The target is a bacterial helix-turn-helix transcriptional regulator, or possibly one domain of it. Its binding site is formed by helices and the loops that follow them, and the binder is an antibody Fv.

Target sequence: MHRHYTTFGQRIRTLRIAKGYTLREFARLLDVSPTYISQIEQDRSNPPAEERIVRMSELFGLDADELLAHAGRVADDLPAIIRREPRALATFLRTANGLSADAITRLTQQAQDLQHERDSNDHDDPGCPLPGQETD

Starting design: VH: EVQLVESGGGLVKPGGSLKLSCAASGFTFSEHSMSWVRQTPEKRLEWVAMIWFDGDKTYYPDSVKGRFTISRDNAKNTLYLQMSSLRSEDTAMYYCARVGGAFAFDYWGQGTLVTVSA VL: DIQMTQSPASQSASLGESVTITCLASQTVRILLAWYQQKPGKSPQLLIYAADTLADGVPSRFSGSGSGTKFSFKISSLQAEDFVSYYCQQGFNYPLTFGGGTKLEIK

Predicted starting complex, target first:
Amino acid sequence: MHRHYTTFGQRIRTLRIAKGYTLREFARLLDVSPTYISQIEQDRSNPPAEERIVRMSELFGLDADELLAHAGRVADDLPAIIRREPRALATFLRTANGLSADAITRLTQQAQDLQHERDSNDHDDPGCPLPGQETD
Amino acid sequence: EVQLVESGGGLVKPGGSLKLSCAASGFTFSEHSMSWVRQTPEKRLEWVAMIWFDGDKTYYPDSVKGRFTISRDNAKNTLYLQMSSLRSEDTAMYYCARVGGAFAFDYWGQGTLVTVSA
Amino acid sequence: DIQMTQSPASQSASLGESVTITCLASQTVRILLAWYQQKPGKSPQLLIYAADTLADGVPSRFSGSGSGTKFSFKISSLQAEDFVSYYCQQGFNYPLTFGGGTKLEIK
Repeated sequence: MHRHYTTFGQRIRTLRIAKGYTLREFARLLDVSPTYISQIEQDRSNPPAEERIVRMSELFGLDADELLAHAGRVADDLPAIIRREPRALATFLRTANGLSADAITRLTQQAQDLQHERDSNDHDDPGCPLPGQETD
Repeated sequence: EVQLVESGGGLVKPGGSLKLSCAASGFTFSEHSMSWVRQTPEKRLEWVAMIWFDGDKTYYPDSVKGRFTISRDNAKNTLYLQMSSLRSEDTAMYYCARVGGAFAFDYWGQGTLVTVSA
Repeated sequence: DIQMTQSPASQSASLGESVTITCLASQTVRILLAWYQQKPGKSPQLLIYAADTLADGVPSRFSGSGSGTKFSFKISSLQAEDFVSYYCQQGFNYPLTFGGGTKLEIK
């Protein structure tokens, strides 16, 4: 119905109630006051800091990136990643914008394959590929 | 005090139908998602249906999908389970359950027995 | 579907001992794991939700731990009323699924 225009507070309230948490219980599990949660749900307070949004995501069984996006944010590590190759990564993101989730998943797999190819070439073990070393 | 009271169970032949009801009291019914959970004679617990607090979404396992319909009347504080095309494997104690945090079931009724036998 | 494998199926113990029951999920359920007690002839009662959070009124001798695919439920200092059945349940994905249960018997 209003999925495209649902506020962060409206989404938190719907998820909290659907997943069975009372206001007081949810606040206690987040180590905040029930008044503060109520103000967030009514859109009278800004979304909380990333730490609390991550904890909300755990309590809902959701990926933190999805809930952060509802708050108009990205995970704290992503800006630093982009700054390592700013022109290339900005171009990639703008080019990928609008692709389906399935297409993004395929691109992610291609990136993972390139990481393994780079690791294999750096260690040069032809004819017997070893598992890639952790690069990030 | 939270109370959930099921009714409508009984003996029915295969292919038959029953409608279960659950009367809720002691809490604001329209603020809680609700579920039906059954326990087989072998004591296995099986989730049967879930309905969101506002009735917006319903969910079923494949074993009952298309045969069972969960519904709620928030004005009457009542949860329902319409069962049709019943099979012998549907024989169980049927519990009305309130959904609590993390999709746990924090309150259960005492159950209503459904026996499907030729 | 997420299969919950609960072990052991039965266990004997003496008053005052501690016991641990395990549930394994076939795929991650993050922390959305609950534990129930069921006394003979009664409906299940919630003990623990969100893996480690005690439900209201539950004695502190009950505890839960784990995340992802492996979860443990512990009863410390067993009392006579604890020798009943226990079930785990995941709330992460539909269909919601239960473990096969553990019957705790007094030695």

One part of the site runs from helical I17, A18 and K19 through the G20 to T22 loop into a helix bearing E25. The other runs from helical E58, L59 and F60 into the G61 to D63 loop. Antibody residues are marked VH or VL and numbered sequentially along each chain; unmarked residues are the target's. All structures and binding effects described here are computed, not measured. Each round mutates the reference, the best design so far, and is compared with it.

Round 1 makes VH S33F, in CDR-H1, and the variant is expected to be a much weaker binder. The serine hydrogen bonds to the backbone of A18. Phenylalanine adds bulk and cannot make that bond, which may explain why no reliable complex emerges.

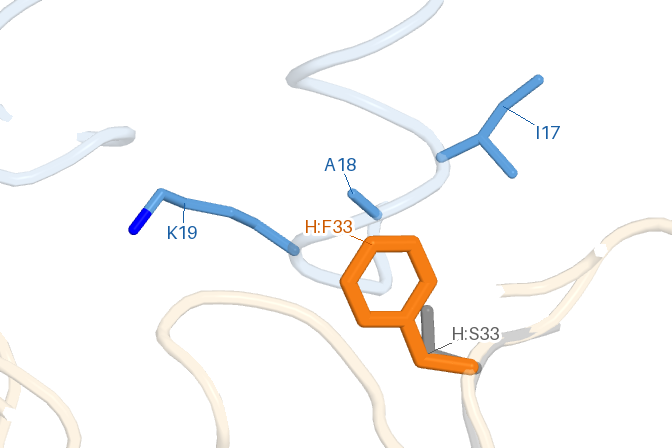
VH S33F laid onto the reference pose near I17, A18 and K19, with the old side chain gray, the new one orange and target residues blue. The close-ups each come from a single predicted structure, whose polar contacts are dashed; the description keeps to bonds found in a majority of the models.

In round 2, VH G101Y in CDR-H3 is expected to give a far weaker binder. The glycine pairs with G20 through a backbone hydrogen bond. So close an approach may leave no room for a ring, and the variant's position on the target becomes uncertain.

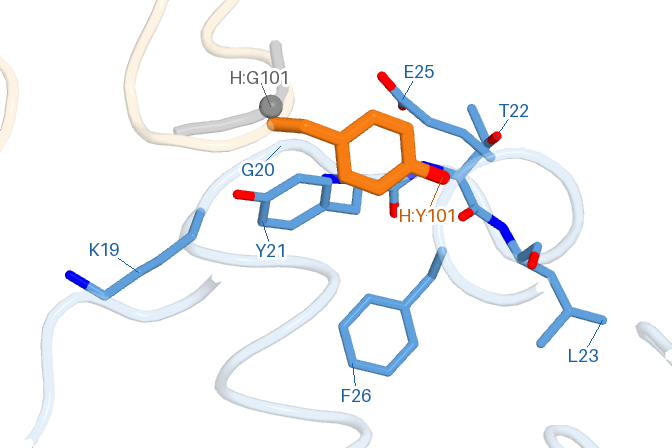
VH G101Y laid onto the reference pose, near the K19 to L23 stretch and E25.

Round 3 combines VH W52L/VL I31N, and a much weaker binder is expected. The CDR-H2 tryptophan lies against T14 and A18, and the CDR-L1 isoleucine against E58. Both replacements offer less nonpolar surface, but either could be responsible for the lack of a dependable pose.

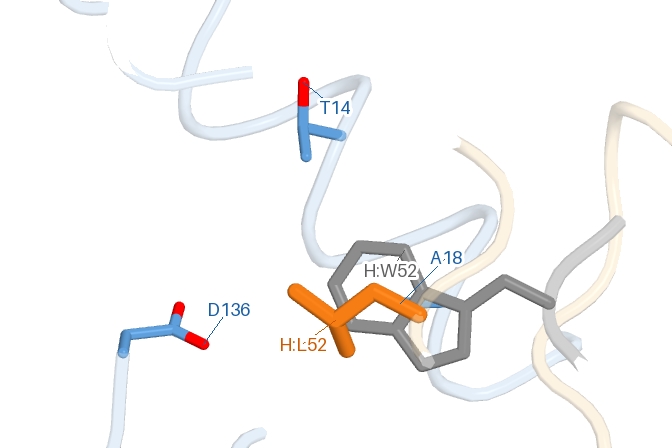
VH W52L with T14 and A18.

With VH A102T/VL R30V, round 4 is expected to yield a far weaker binder. In CDR-H3, the alanine's backbone hydrogen bonds to Y21 and the K19 backbone; in CDR-L1, the arginine bonds to the L62 backbone. Branched threonine might crowd its neighbors, and valine has no polar group. The variant does not dock convincingly, and the two effects cannot be separated.

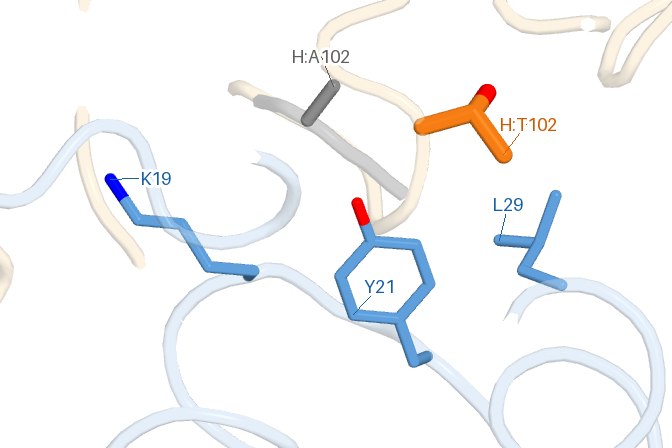
VH A102T with K19, Y21 and L29.

Round 5 tests VH S33V/F53D, expected to be a much weaker binder. Valine removes the hydroxyl that bonds to A18, while aspartate puts a charge where the CDR-H2 phenylalanine covers T14, I17 and A18. Either could leave the complex as poorly defined as it is here.

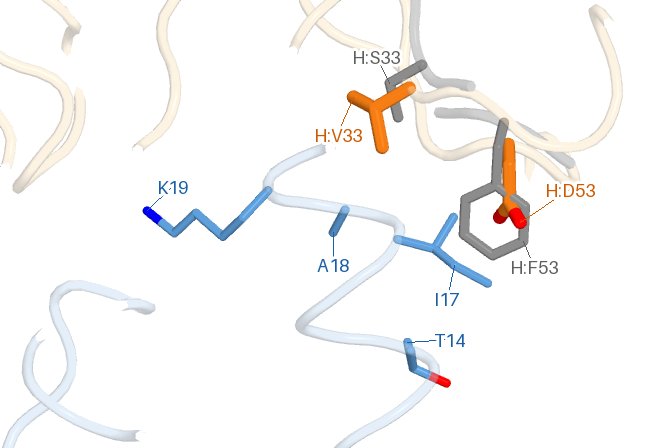
VH S33V/F53D with T14, I17, A18 and K19.

Round 6 makes VL F92L, in CDR-L3, with no appreciable change in expected binding. Leucine rests against G61 just as phenylalanine does, so this contact seems not to need an aromatic ring. The starting design remains the reference.

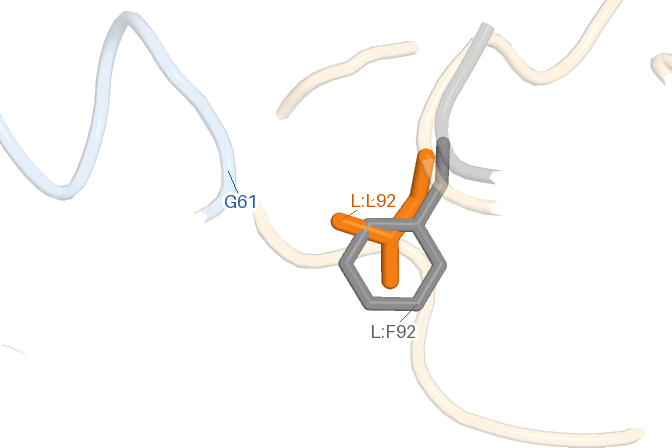
VL F92L beside G61.

VH G101M, in round 7, is expected to make a far weaker binder. The backbone pairing with G20 gives way to an uncertain pose. Flexible methionine fares as poorly as tyrosine, suggesting that this position needs glycine's small size or backbone freedom.

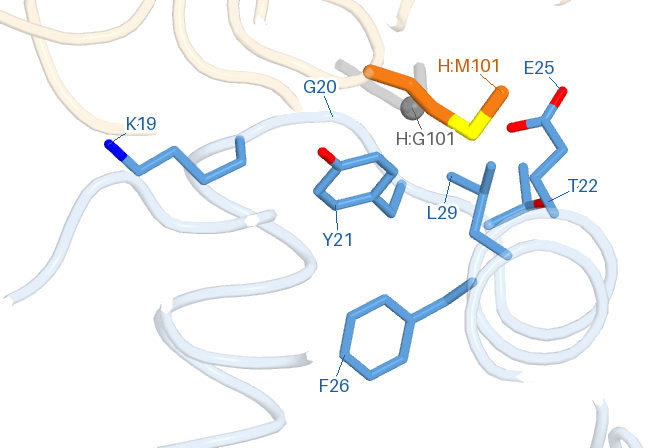
VH G101M with the K19 to T22 stretch, E25 and F26.

Round 8 pairs VH F53M/VL L32N, and the result is expected to be a much weaker binder. Methionine replaces the ring over T14, I17 and A18, and polar asparagine replaces the CDR-L1 leucine touching F60 and G61. No trustworthy complex is found. Poorer nonpolar packing is a plausible cause, at either position or both.

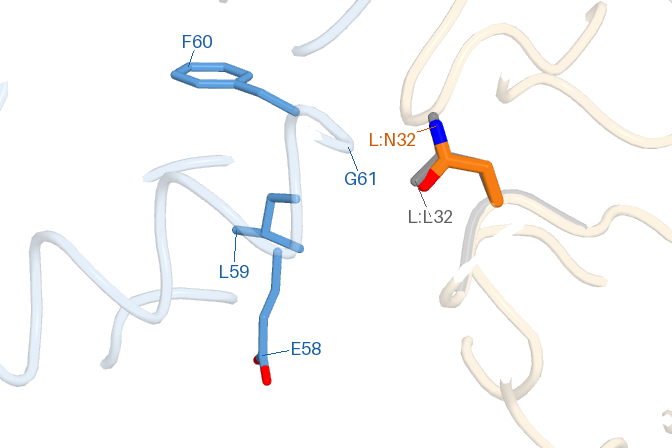
VL L32N laid onto the reference pose beside E58, L59, F60 and G61.

In round 9, VL F92Q is expected to be a stronger binder. Glutamine keeps the packing against G61 and adds a hydrogen bond to its backbone, which neither phenylalanine nor leucine can offer. VL R30 also moves its hydrogen bond from the L62 backbone to that of G61, and now leans on L62. Polar partners appear to suit this loop's exposed backbone, and the variant becomes the reference.

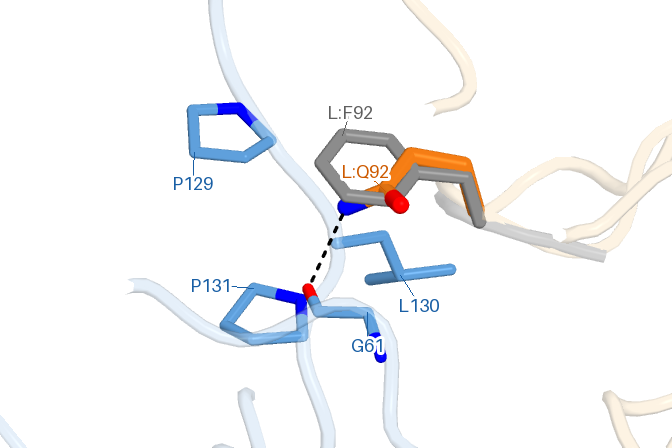
VL F92Q near G61 and P129 to P131, with the old binder laid onto the new pose.

Round 10 makes VL R30H, and a weaker binder is expected. Arginine bonds to the G61 backbone and touches both G61 and L62; the shorter histidine keeps only the packing on G61. The antibody shifts, bringing VL L32 against K19 but separating VH S33 and VH F53 from A18. These losses probably outweigh the gain, and the mutation is dropped.

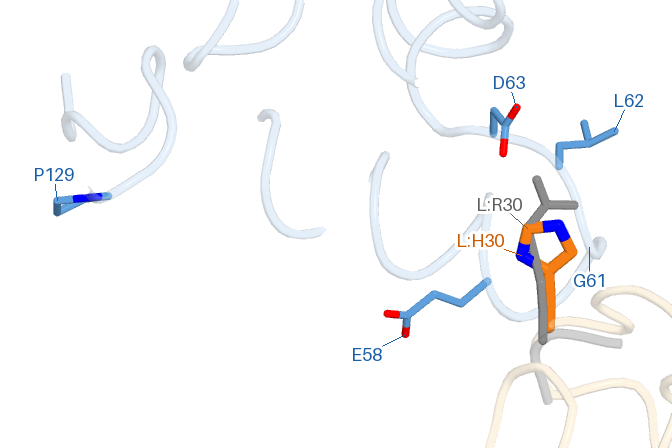
VL R30H with E58, G61, L62 and D63.

Round 11 introduces VH F103L, in CDR-H3, giving what is expected to be a stronger binder. Leucine keeps the packing on K19 and restores a backbone hydrogen bond to it, present at the start but missing from the reference. The pose moves: VH W52 reaches I17, the VH G101 backbone bonds to E25, and VL L32 trades G61 for K19. VH S33 and VH F53 lose their hold on A18, so those contacts are apparently dispensable in this pose. The smaller side chain may let CDR-H3 settle more snugly. This is the new reference.

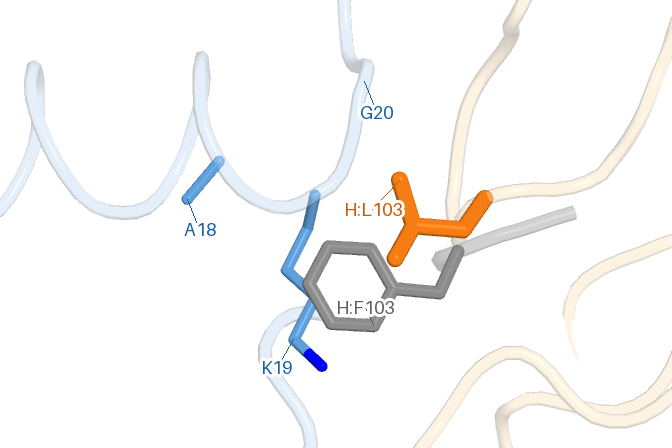
VH F103L with A18, K19 and G20.

The round 12 variant, VH S33H/VL R30H, is expected to be a stronger binder. VH S33 now only grazes I17, whereas histidine packs against it and hydrogen bonds to its backbone, something phenylalanine and valine side chains cannot do. VL H30 gives up the arginine's salt bridge to D63 but, unlike in round 10, keeps the G61 hydrogen bond and the L62 contact. The new bond to I17 is a tempting explanation, but neither mutation is tested alone on this reference. Both are carried forward.

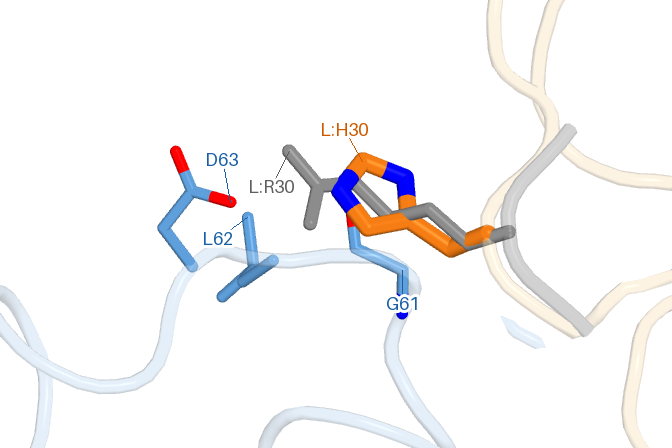
VL R30H with G61, L62 and D63.

Round 13 makes VL G91D, in CDR-L3, and the variant is expected to be a weaker binder. The glycine's backbone hydrogen bonds to K19, but aspartate hardly reaches that lysine, despite their opposite charges. VH A102 gains packing on Y21, yet the backbone bonds from VH G101 to G20 and VH A102 to K19 disappear, as does the contact of VL L32 with F60. The added side chain seems to disturb the fit around K19, and glycine stays.

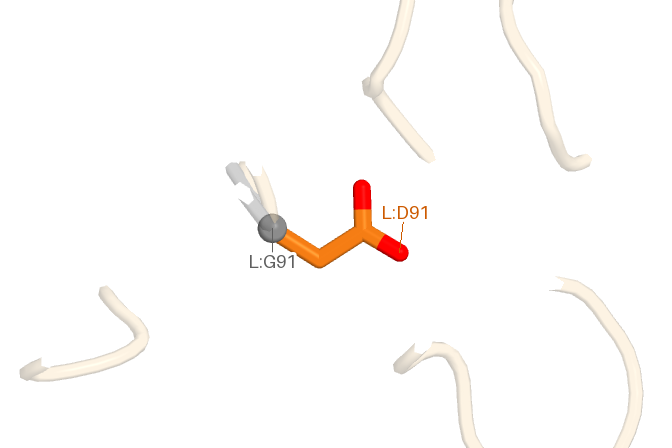
Close-up of VL G91D, with no target residue near enough to be drawn.

In round 14, VH T58K in CDR-H2 leaves expected binding essentially unchanged. Neither threonine nor lysine makes a lasting contact with the target, so the added charge presumably has no partner. The reference stands.

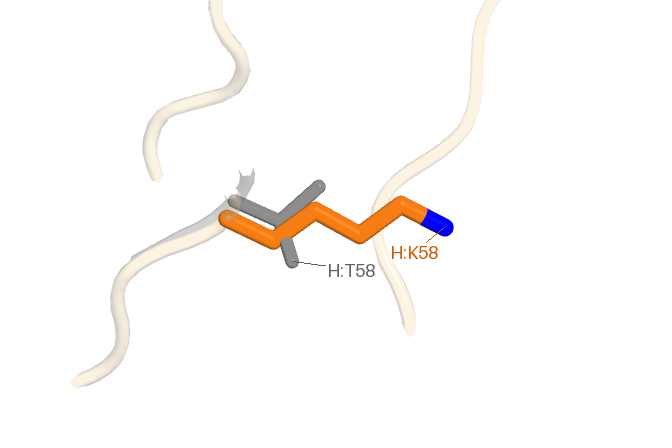
Close-up of VH T58K, with no target residue near enough to be drawn.

Round 15 tests VH H32F/VL T53V, which is expected to bind about as well as the reference. In CDR-H1, phenylalanine packs against T22, and in CDR-L2, valine packs against L29, where the original residues only brush them. These closer contacts bring no evident benefit, perhaps because they lie at the rim of the site. Neither mutation is kept.

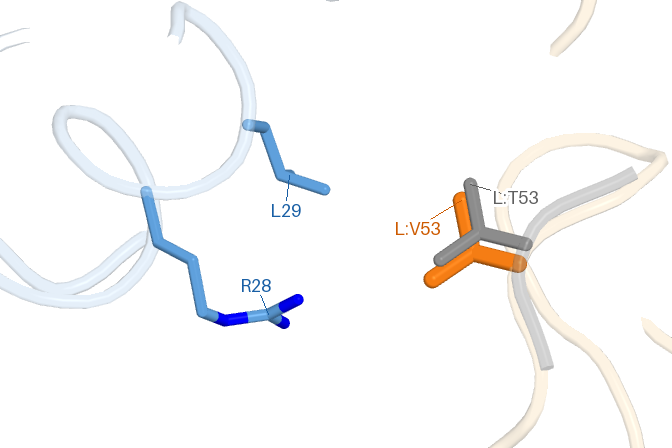
VL T53V with R28 and L29.

Round 16 takes VH H32F alone, and expected binding is much the same as for the reference. The ring again turns a glancing contact with T22 into closer packing. Together with round 15, this suggests that neither mutation matters much, rather than that one cancels the other.

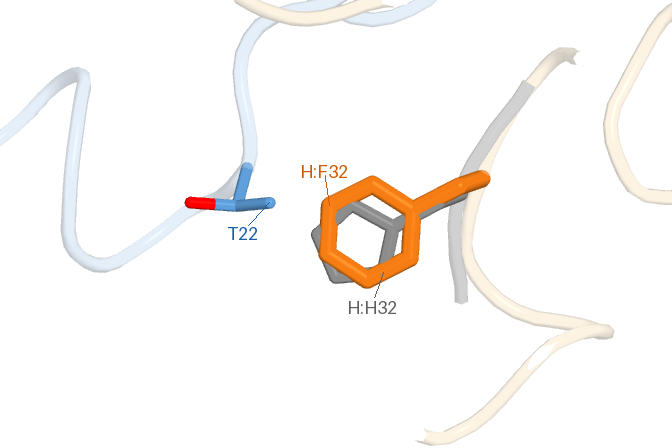
VH H32F beside T22.

The best design overall is that of round 12, carrying VH S33H/F103L and VL R30H/F92Q. Its interface is modelled with confidence, and it is expected to be a much stronger binder than the starting design.

Final design: VH: EVQLVESGGGLVKPGGSLKLSCAASGFTFSEHHMSWVRQTPEKRLEWVAMIWFDGDKTYYPDSVKGRFTISRDNAKNTLYLQMSSLRSEDTAMYYCARVGGALAFDYWGQGTLVTVSA VL: DIQMTQSPASQSASLGESVTITCLASQTVHILLAWYQQKPGKSPQLLIYAADTLADGVPSRFSGSGSGTKFSFKISSLQAEDFVSYYCQQGQNYPLTFGGGTKLEIK

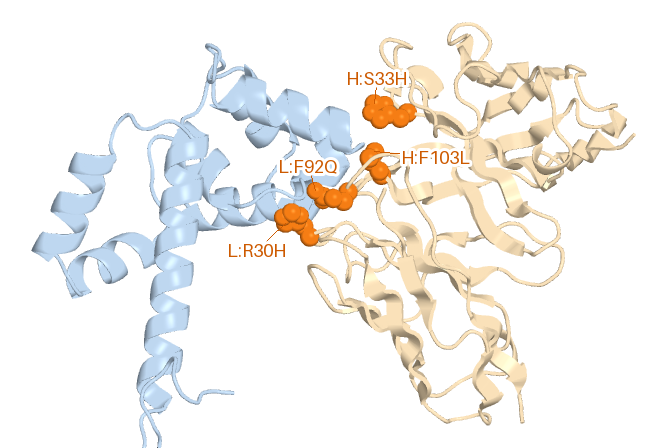
The final complex, with the target pale blue, the binder pale orange and side chains that differ from the start as orange spheres.

Against this target, the predictions favor a close backbone fit around K19 and G20. VH G101, A102 and L103 hydrogen bond to that stretch through their own backbones, while the backbones of VL G91 and Q92 also hold K19. Glycine is preferred at VH 101 and VL 91, and leucine over phenylalanine at VH 103.

On either side, the predictions favor side chains that can both pack and hydrogen bond to exposed backbone: glutamine at VL 92 for G61, and histidines at VH 33 and VL 30 for I17 and G61, the histidines being supported only as a pair in the VH L103 background. VL Y49 supplies a framework hydrogen bond to E25. Nonpolar packing comes from VH W52 and F53 around I17, and from VL I31 and L32 along E58 to F60; these seem worth keeping, although they are only tested in double mutants.

The changes to avoid are added side chains at the two glycines and purely nonpolar replacements at VH 33. Extra packing on T22 or L29, or a positive charge at VH 58, brings no predicted gain.